A leucine surrounded by small alanines and serines marks the helical face of the target, a Roadblock/LAMTOR2 domain-containing protein from Gammaproteobacteria. A 77-residue minibinder meets this face with its first and third helices. All structures and binding effects described here are computed, and experiments might show something different.

Target sequence: MTESFNQVFSDIESKLKHVKVLNLTTADGFPLFTQCIDGFDIETDKLSAVTSSLTALSKAAAKQLLTSQFESTCIETDKGLLYMIQTNYQDKQCILSMLSGDKPNLAQIRYFMNKLAKYIETATLSADK

Starting binder sequence: VSSLPRRFRTSEELFARILQVAAELFRAVADGDRRRSREASRELFELIDEAEARGEDDAPSLLRAFRRFHEVFIARQ

Folding the sequences together gives this model.
Amino acid sequence: MTESFNQVFSDIESKLKHVKVLNLTTADGFPLFTQCIDGFDIETDKLSAVTSSLTALSKAAAKQLLTSQFESTCIETDKGLLYMIQTNYQDKQCILSMLSGDKPNLAQIRYFMNKLAKYIETATLSADK
Amino acid sequence: VSSLPRRFRTSEELFARILQVAAELFRAVADGDRRRSREASRELFELIDEAEARGEDDAPSLLRAFRRFHEVFIARQ
Repeated sequence: MTESFNQVFSDIESKLKHVKVLNLTTADGFPLFTQCIDGFDIETDKLSAVTSSLTALSKAAAKQLLTSQFESTCIETDKGLLYMIQTNYQDKQCILSMLSGDKPNLAQIRYFMNKLAKYIETATLSADK
Repeated sequence: VSSLPRRFRTSEELFARILQVAAELFRAVADGDRRRSREASRELFELIDEAEARGEDDAPSLLRAFRRFHEVFIARQ
């Protein structure tokens, strides 16, 4: 069943405060789908390249330091939060990322991003608005 | 045939240097320092190439991700 990425963004925005961006990118740093709130200006190529490189480093760190599998990375700032989780889309390794604004609820973000990552593993998505 | 440099005796030492240079790359890019960004990127690729030569499982994915990073943040900007 095909679902628009705009619909996915709208659903998660309805459940979390201050969601600004939702992005799905390949592990190699190429954007597949991006949705932002109106008026938020983000360079999609830069977001995908940053999330890809940070995830690759975090995955290597988890293996080297903890002998374990990487699950997610979070960058907390005084202005917001970037959350990145590994998933698969159409059998390609991908990163699902969210940029949230001020005063994020990390526990809720982790919960919904884990659910969304699982959904994406079997989804067919479109860029339709 | 092995031609591994003797700078790094363990995978942990090599990876620690990769993390250090990657952090420097991110700082140089954030500062808009093009000269340092290119130097850090070059050094990072040399280290990733070493990791690949040693058979580190993570090296191919690091190479592909940082190649794209270089293209977006350094080669075009």

That leucine is target L57. Each mutant is built on the current lead, initially the starting binder, and compared with it.

## Mutant 1: E12R, R34P, S61E

Binder E12 grazes target Q64, binder S61 grazes target A56, and R34, in the binder's second helix, makes no stable contact. The mutations are predicted to strengthen binding, and this mutant becomes the current lead.

R12 now packs against target L65, while E61 lies against target A56 and forms a salt bridge with target K59. P34 stays off the interface, and binder F69 loosens its contact with target A49. The new charge pair plausibly helps, though its effect is not isolated.

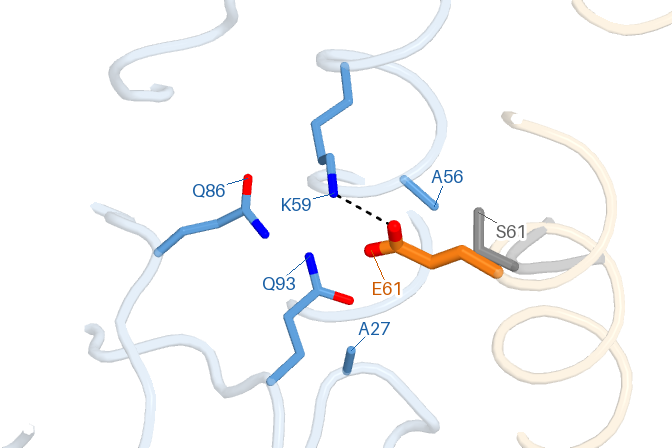
S61E near target A56 and K59, with the old side chain gray, the new one orange and target residues blue. Here and below, any dashes link polar atoms that lie close in one sampled model; the discussion ignores those that don't recur across predictions.

## Mutant 2: F15T, F66Y, R68F

Binder F15, in the first helix, covers target A60, A61 and Q64. In the third helix, F66 rests on target S53 and L57, and R68 packs against target G29 and F30 while pairing with target D45. The modelled interaction gets much weaker.

No reliable bound structure emerges. Removing a ring and a salt bridge while adding a hydroxyl to a packed side chain offers several possible causes.

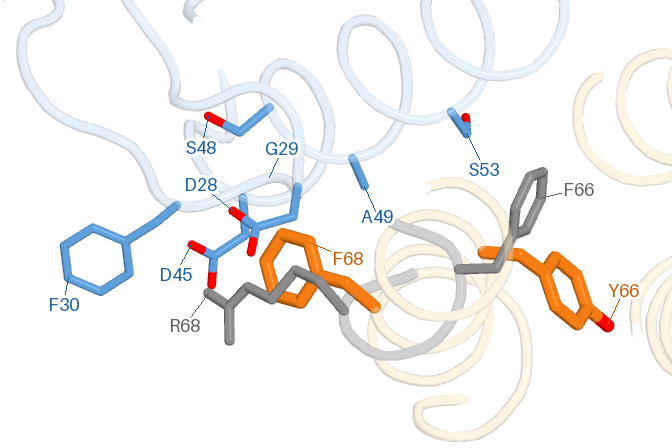
R68F and F66Y with target G29, F30, D45 and S53.

## Mutant 3: A65E, F69A

Both positions lie in the binder's third helix, where A65 sits against target S52 and F69 lightly brushes target A49, V50 and S53. This pair is predicted to weaken binding sharply.

The binder's placement becomes uncertain. Glutamate may be too large for the alanine's space, and losing the ring may leave a gap.

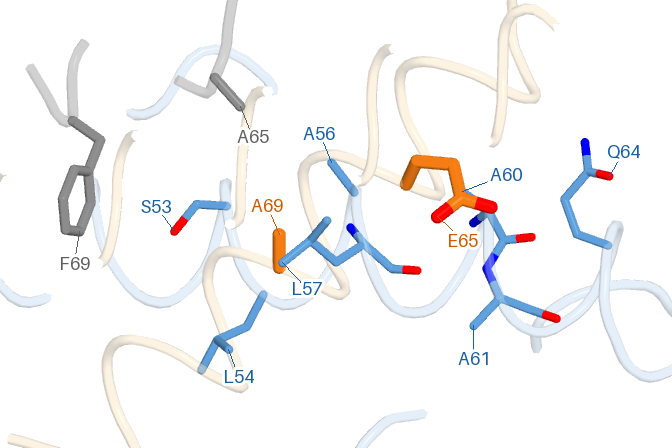
A65E and F69A laid onto the earlier design's pose, with target S53, A56 and L57.

## Mutant 4: D57E, A65N, V72Q

D57, in a binder loop, forms a salt bridge with target K63. Binder A65 touches target S52, and binder V72 packs against target D45, K46 and A49. Predicted binding is far weaker.

The model cannot settle on a complex. D57E preserves the charge, so suspicion falls more on the larger, polar amides replacing compact nonpolar side chains.

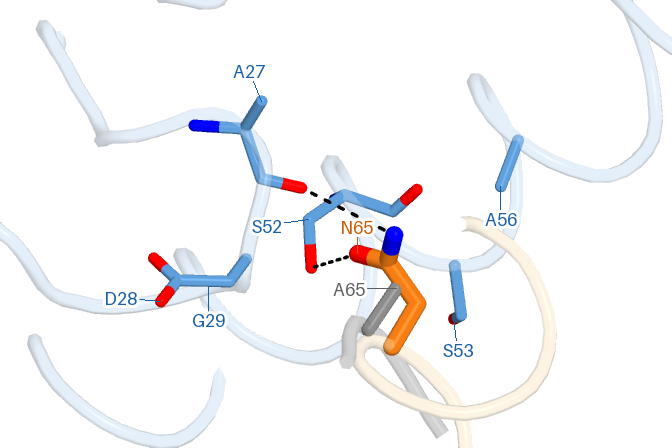
A65N among target A27, D28, S52 and S53.

## Mutant 5: A22V, R68W, F69I

Binder A22, in the first helix, touches target L57. R68 spans target G29, F30 and D45, and F69 skims the surface around target A49. Together the mutations are predicted to weaken binding greatly.

There is no dependable structure to inspect. Tryptophan cannot replace arginine's charge, and valine might crowd the target's leucine.

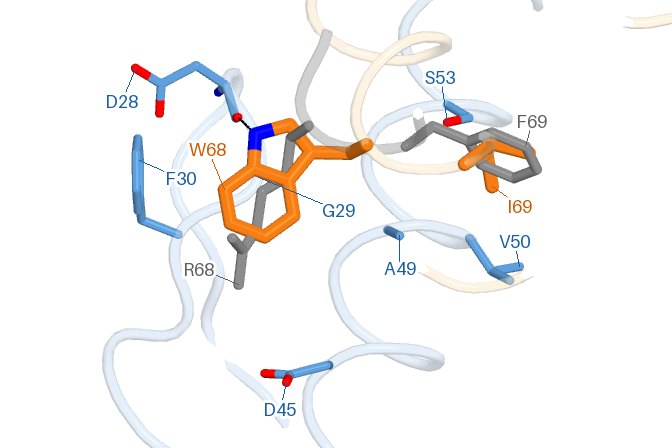
R68W and F69I near target F30, D45 and A49.

## Mutant 6: F15H, R68N, R76K

Binder F15 lies over target A60, A61 and Q64, while binder R68 and R76, both in the third helix, form salt bridges with target D45. The modelled interaction becomes far weaker.

The binding geometry is unresolved. Lysine keeps its positive charge, but asparagine lacks arginine's reach and charge, and histidine probably suits the target's alanines less well than phenylalanine.

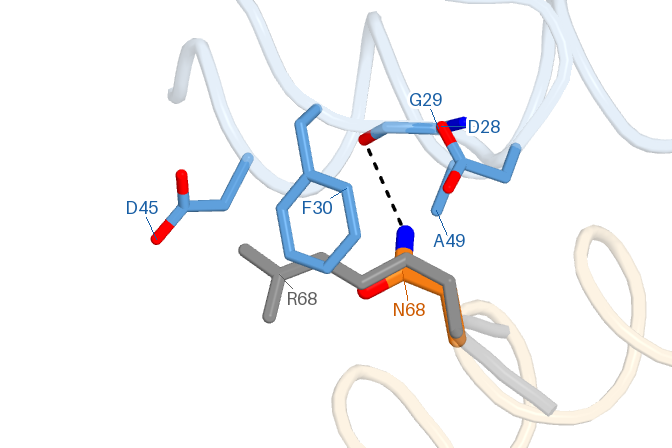
R68N near target G29, F30 and D45.

## Mutant 7: D57E, E61R

Binder D57 pairs with target K63, and binder E61 contacts target A56 and pairs with target K59. Predicted binding is essentially unchanged, so the current lead stays.

E57 keeps the salt bridge. R61 turns to target A27 and hydrogen-bonds to target T55 and Q86, while binder D58 takes over the pairing with K59. This exchange of partners may explain why the charge reversal is tolerated.

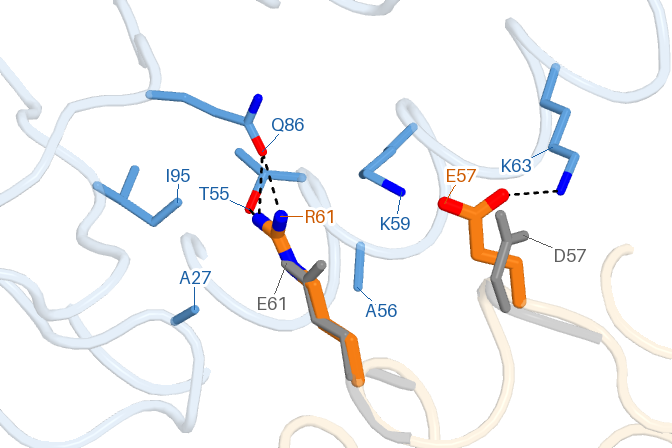
E61R and D57E with target A27, T55, K59, K63 and Q86.

## Mutant 8: D57N, A65N

The mutations replace binder D57, the partner of target K63, and binder A65, which rests on target S52. The modelled interaction weakens substantially.

N57 retains only a glancing contact with K63. N65 presses against target D28, S52, S53 and A56, hydrogen-bonding to S52 and the backbone of target A27 and S53. Binder R68 gains a hydrogen bond to the backbone of target G29, but binder A22 leaves target L57. The new bonds apparently cannot offset the lost charge pair and disturbed packing.

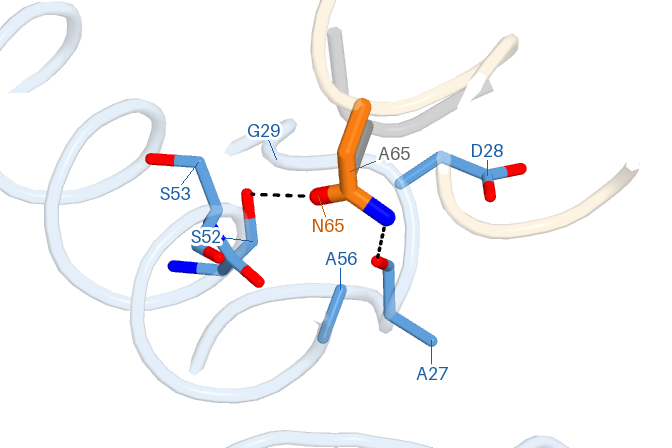
A65N beside target A27, S52, S53 and A56.

## Mutant 9: L19Y, F66Y, R76Q

Binder L19, in the first helix, just reaches target L57. F66 packs on target S53 and L57, and R76 pairs with target D45. The combination is predicted to weaken binding markedly.

Y19 covers target L57, A60 and A61, hydrogen-bonding to the backbone of both alanines. Y66 bonds to the backbone of target S53 but leaves L57, and Q76 has no stable partner. Binder F26 also loses L57, and F15 loses target A61, suggesting that the tyrosines displace existing packing.

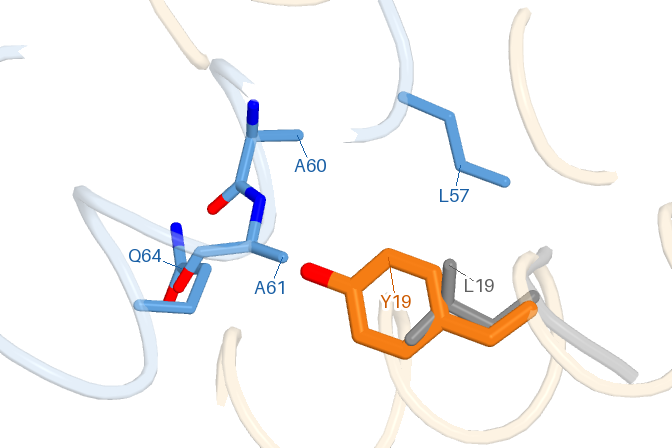
L19Y over target L57, A60 and A61.

## Mutant 10: F15Q, L19M

These positions are a turn apart in the binder's first helix, with F15 on target A60, A61 and Q64 and L19 at the edge of target L57. Binding is predicted to be much weaker.

M19 packs against L57, but Q15 keeps only Q64. Uncovering the target's alanines probably costs more than methionine adds.

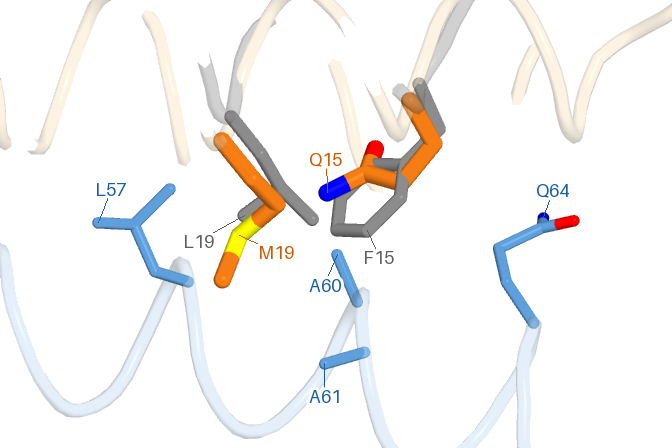
F15Q and L19M facing target L57, A60, A61 and Q64.

## Mutant 11: F15L, D57P, F66Y

In the current lead, F15 covers target A60, A61 and Q64, D57 pairs with target K63, and F66 contacts target S53 and L57. The modelled interaction gets considerably weaker.

L15 misses target A61, and P57 makes no lasting contact. Y66 again hydrogen-bonds to the backbone of target S53 and leaves L57. Binder L19 gains that leucine, but F26 loses it. Reduced nonpolar coverage and the missing salt bridge could both contribute.

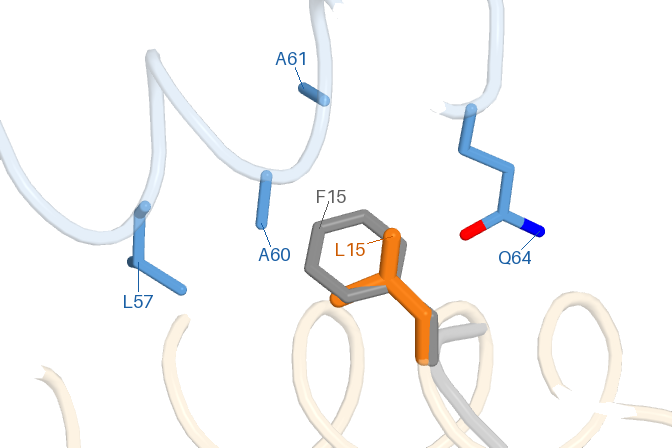
F15L beside target A60, A61 and Q64.

## Mutant 12: F26Y, D57E

Binder F26, in the first helix, packs against target L54 and L57, and binder D57 pairs with target K63. These mutations are predicted to strengthen binding, and both pass into the current lead.

Y26 keeps both leucines and adds a hydrogen bond to target S53, while E57 preserves the salt bridge. Binder L19 settles against target L57, and F69 regains target A49. The hydroxyl may help because it finds a partner without displacing the ring, although F26Y is not tested alone.

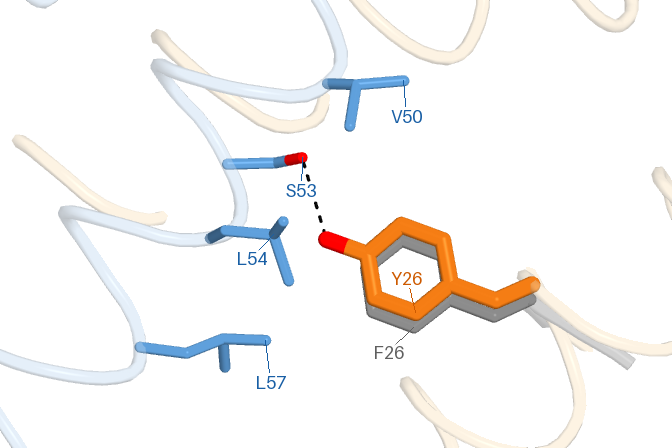
F26Y with target S53, L54 and L57.

## Mutant 13: E61D, L62P, F66W

All three positions belong to the binder's third helix. E61 contacts target A56 and K59, L62 rests on target A56 and L57, and F66 on target S53 and L57. Predicted binding weakens drastically.

No trustworthy placement is found. Proline may distort the helix and strip away packing, and tryptophan may overfill the phenylalanine's space.

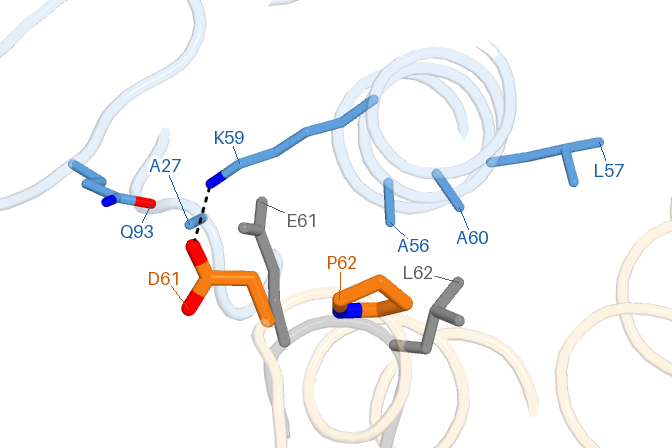
E61D and L62P near target A56, L57 and K59.

## Mutant 14: S11E, R64K, A65Y

Binder S11, in the first helix, brushes target Q64. In the third helix, R64 forms a salt bridge with target D28, and A65 sits on target S52 and S53. The modelled interaction is much weaker.

E11 remains marginal. K64 gives up D28 for a hydrogen bond to the backbone of target A27. Y65 bonds to that backbone too and spreads over target A27 to G29, S52, S53 and A56, while binder E61 gains a hydrogen bond to target Q93. As with the other replacements of A65, crowding is plausible, here compounded by a lost salt bridge.

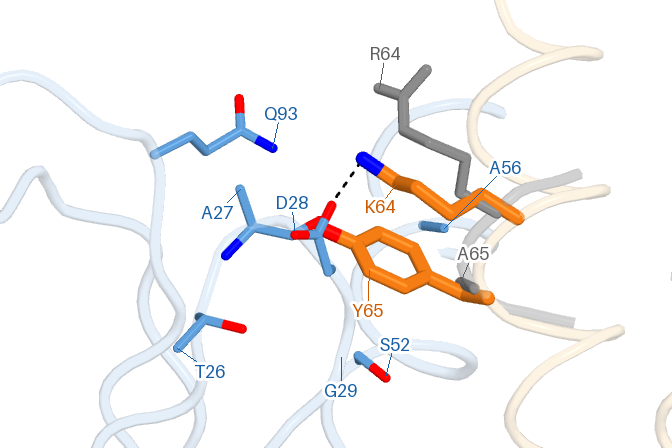
A65Y and R64K with target A27, D28 and S52.

## Mutant 15: F15K, E61R, R76F

Binder F15 covers target A60, A61 and Q64, E61 pairs with target K59, and R76 with target D45. The set is predicted to weaken binding severely.

The complex is too uncertain to assign contacts. Since E61R is tolerated in mutant 7, the likelier causes are a charge placed over the target's alanines and the loss of a partner for D45.

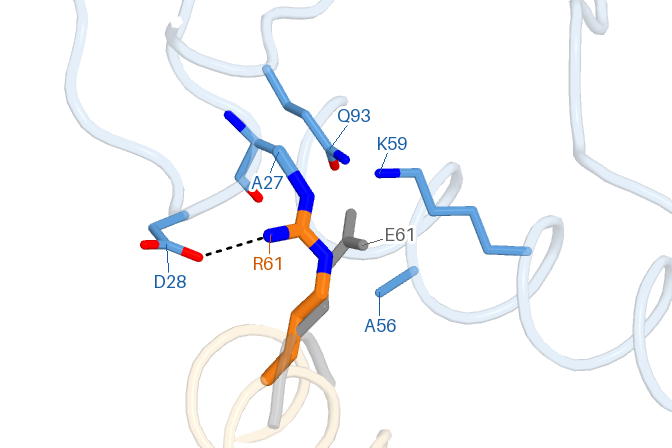
E61R near target A27, A56 and K59.

## Mutant 16: R27A, L47A, D58T

Binder R27 and L47, in the first and second helices, have no stable target contact. D58, in the third, rests on target A60. The modelled interaction gets stronger, and this mutant becomes the current lead.

Both new alanines stay off the interface. T58 packs against target K63 as well as A60, while binder E61 loses target A56. Threonine's methyl group may suit this spot, but such modest contact changes do not clearly explain the gain.

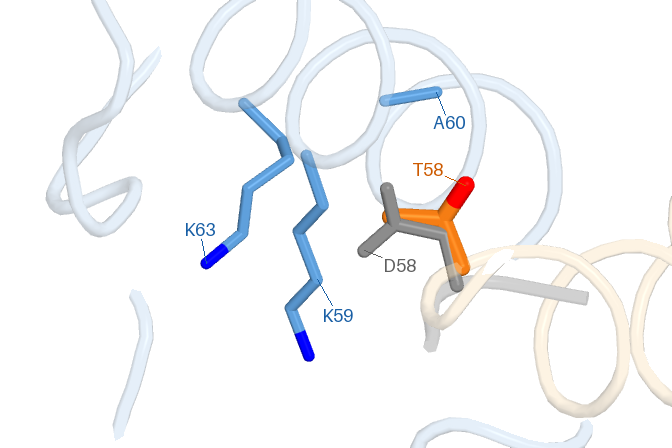
D58T beside target A60 and K63.

## Mutant 17: L62K, R76E

Binder L62 packs against target A56 and L57, and R76 pairs with target D45. The two mutations are predicted to weaken binding by a wide margin.

K62 keeps only A56, and E76 finds no stable partner, although binder R68 adds a hydrogen bond to the backbone of target G29. Lysine is probably a poor neighbour for the target's leucine, and glutamate may repel D45.

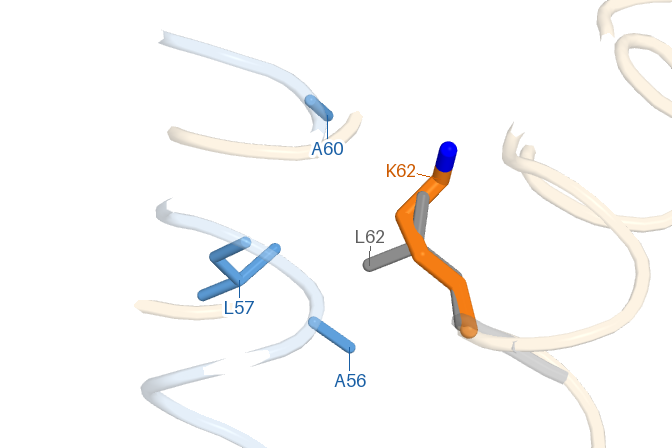
L62K next to target A56 and L57.

## Mutant 18: R12V, E52A, R76P

Binder R12 lightly touches target Q64 and L65, E52 in the second helix has no steady contact, and R76 pairs with target D45. The modelled interaction gets weaker, and the current lead is retained.

V12 only grazes Q64, and neither binder A52 nor P76 holds a target contact. Losing the salt bridge is a likely cause, and proline may also disturb the helix end.

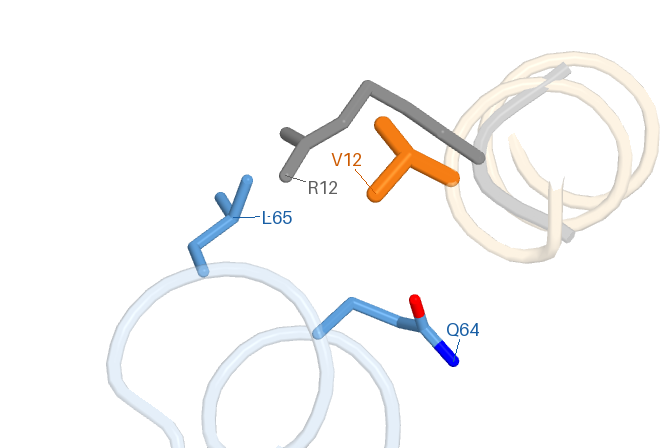
R12V near target Q64 and L65.

## The resulting design

The best design is mutant 16, which carries E12R, F26Y, R27A, R34P, L47A, D57E, D58T and S61E. It is predicted to bind far more strongly than the starting binder, with a confidently modelled interface.

Final binder sequence: VSSLPRRFRTSRELFARILQVAAELYAAVADGDPRRSREASRELFEAIDEAEARGEETAPELLRAFRRFHEVFIARQ

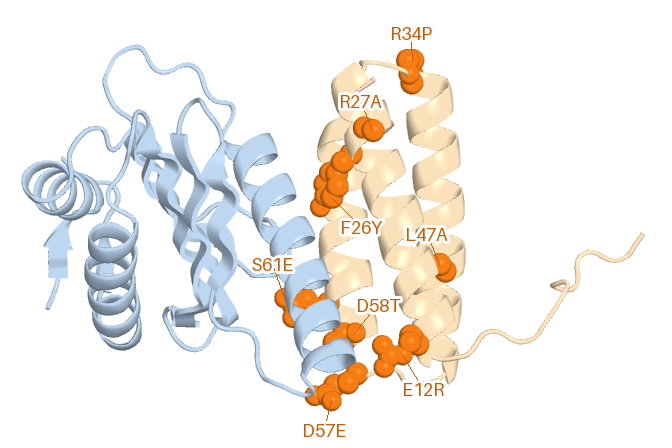
The final complex, with the target pale blue, the binder pale orange and side chains that differ from the start as orange spheres.

## What the target wants

The predictions favor a closely fitted nonpolar center, though every mutant combines mutations and single-position preferences remain inferences. Binder A22, Y26, L62 and F66 surround target L57, with Y26 also hydrogen-bonding to target S53 and the backbone of L54. Binder F15 covers target A60 and A61, and F69, V72 and F73 extend the packing across target K46, A49 and V50. Binder position 65, against target S52 and S53, appears to need a side chain as small as alanine.

Around this center, the predictions favor complementary charges: arginines at binder positions 64, 68 and 76 for target D28 and D45, and an acid at binder position 57 for target K63. Binder position 61 is more flexible, accommodating glutamate or, in one setting, arginine, and threonine fits at 58.

The predictions argue against smaller or polar replacements for binder F15, proline or charge at 62, enlargement at 65 or 66, and removal of the arginines facing the target's aspartates. Added hydrogen bonds appear useful only when the existing packing and charge pairs survive.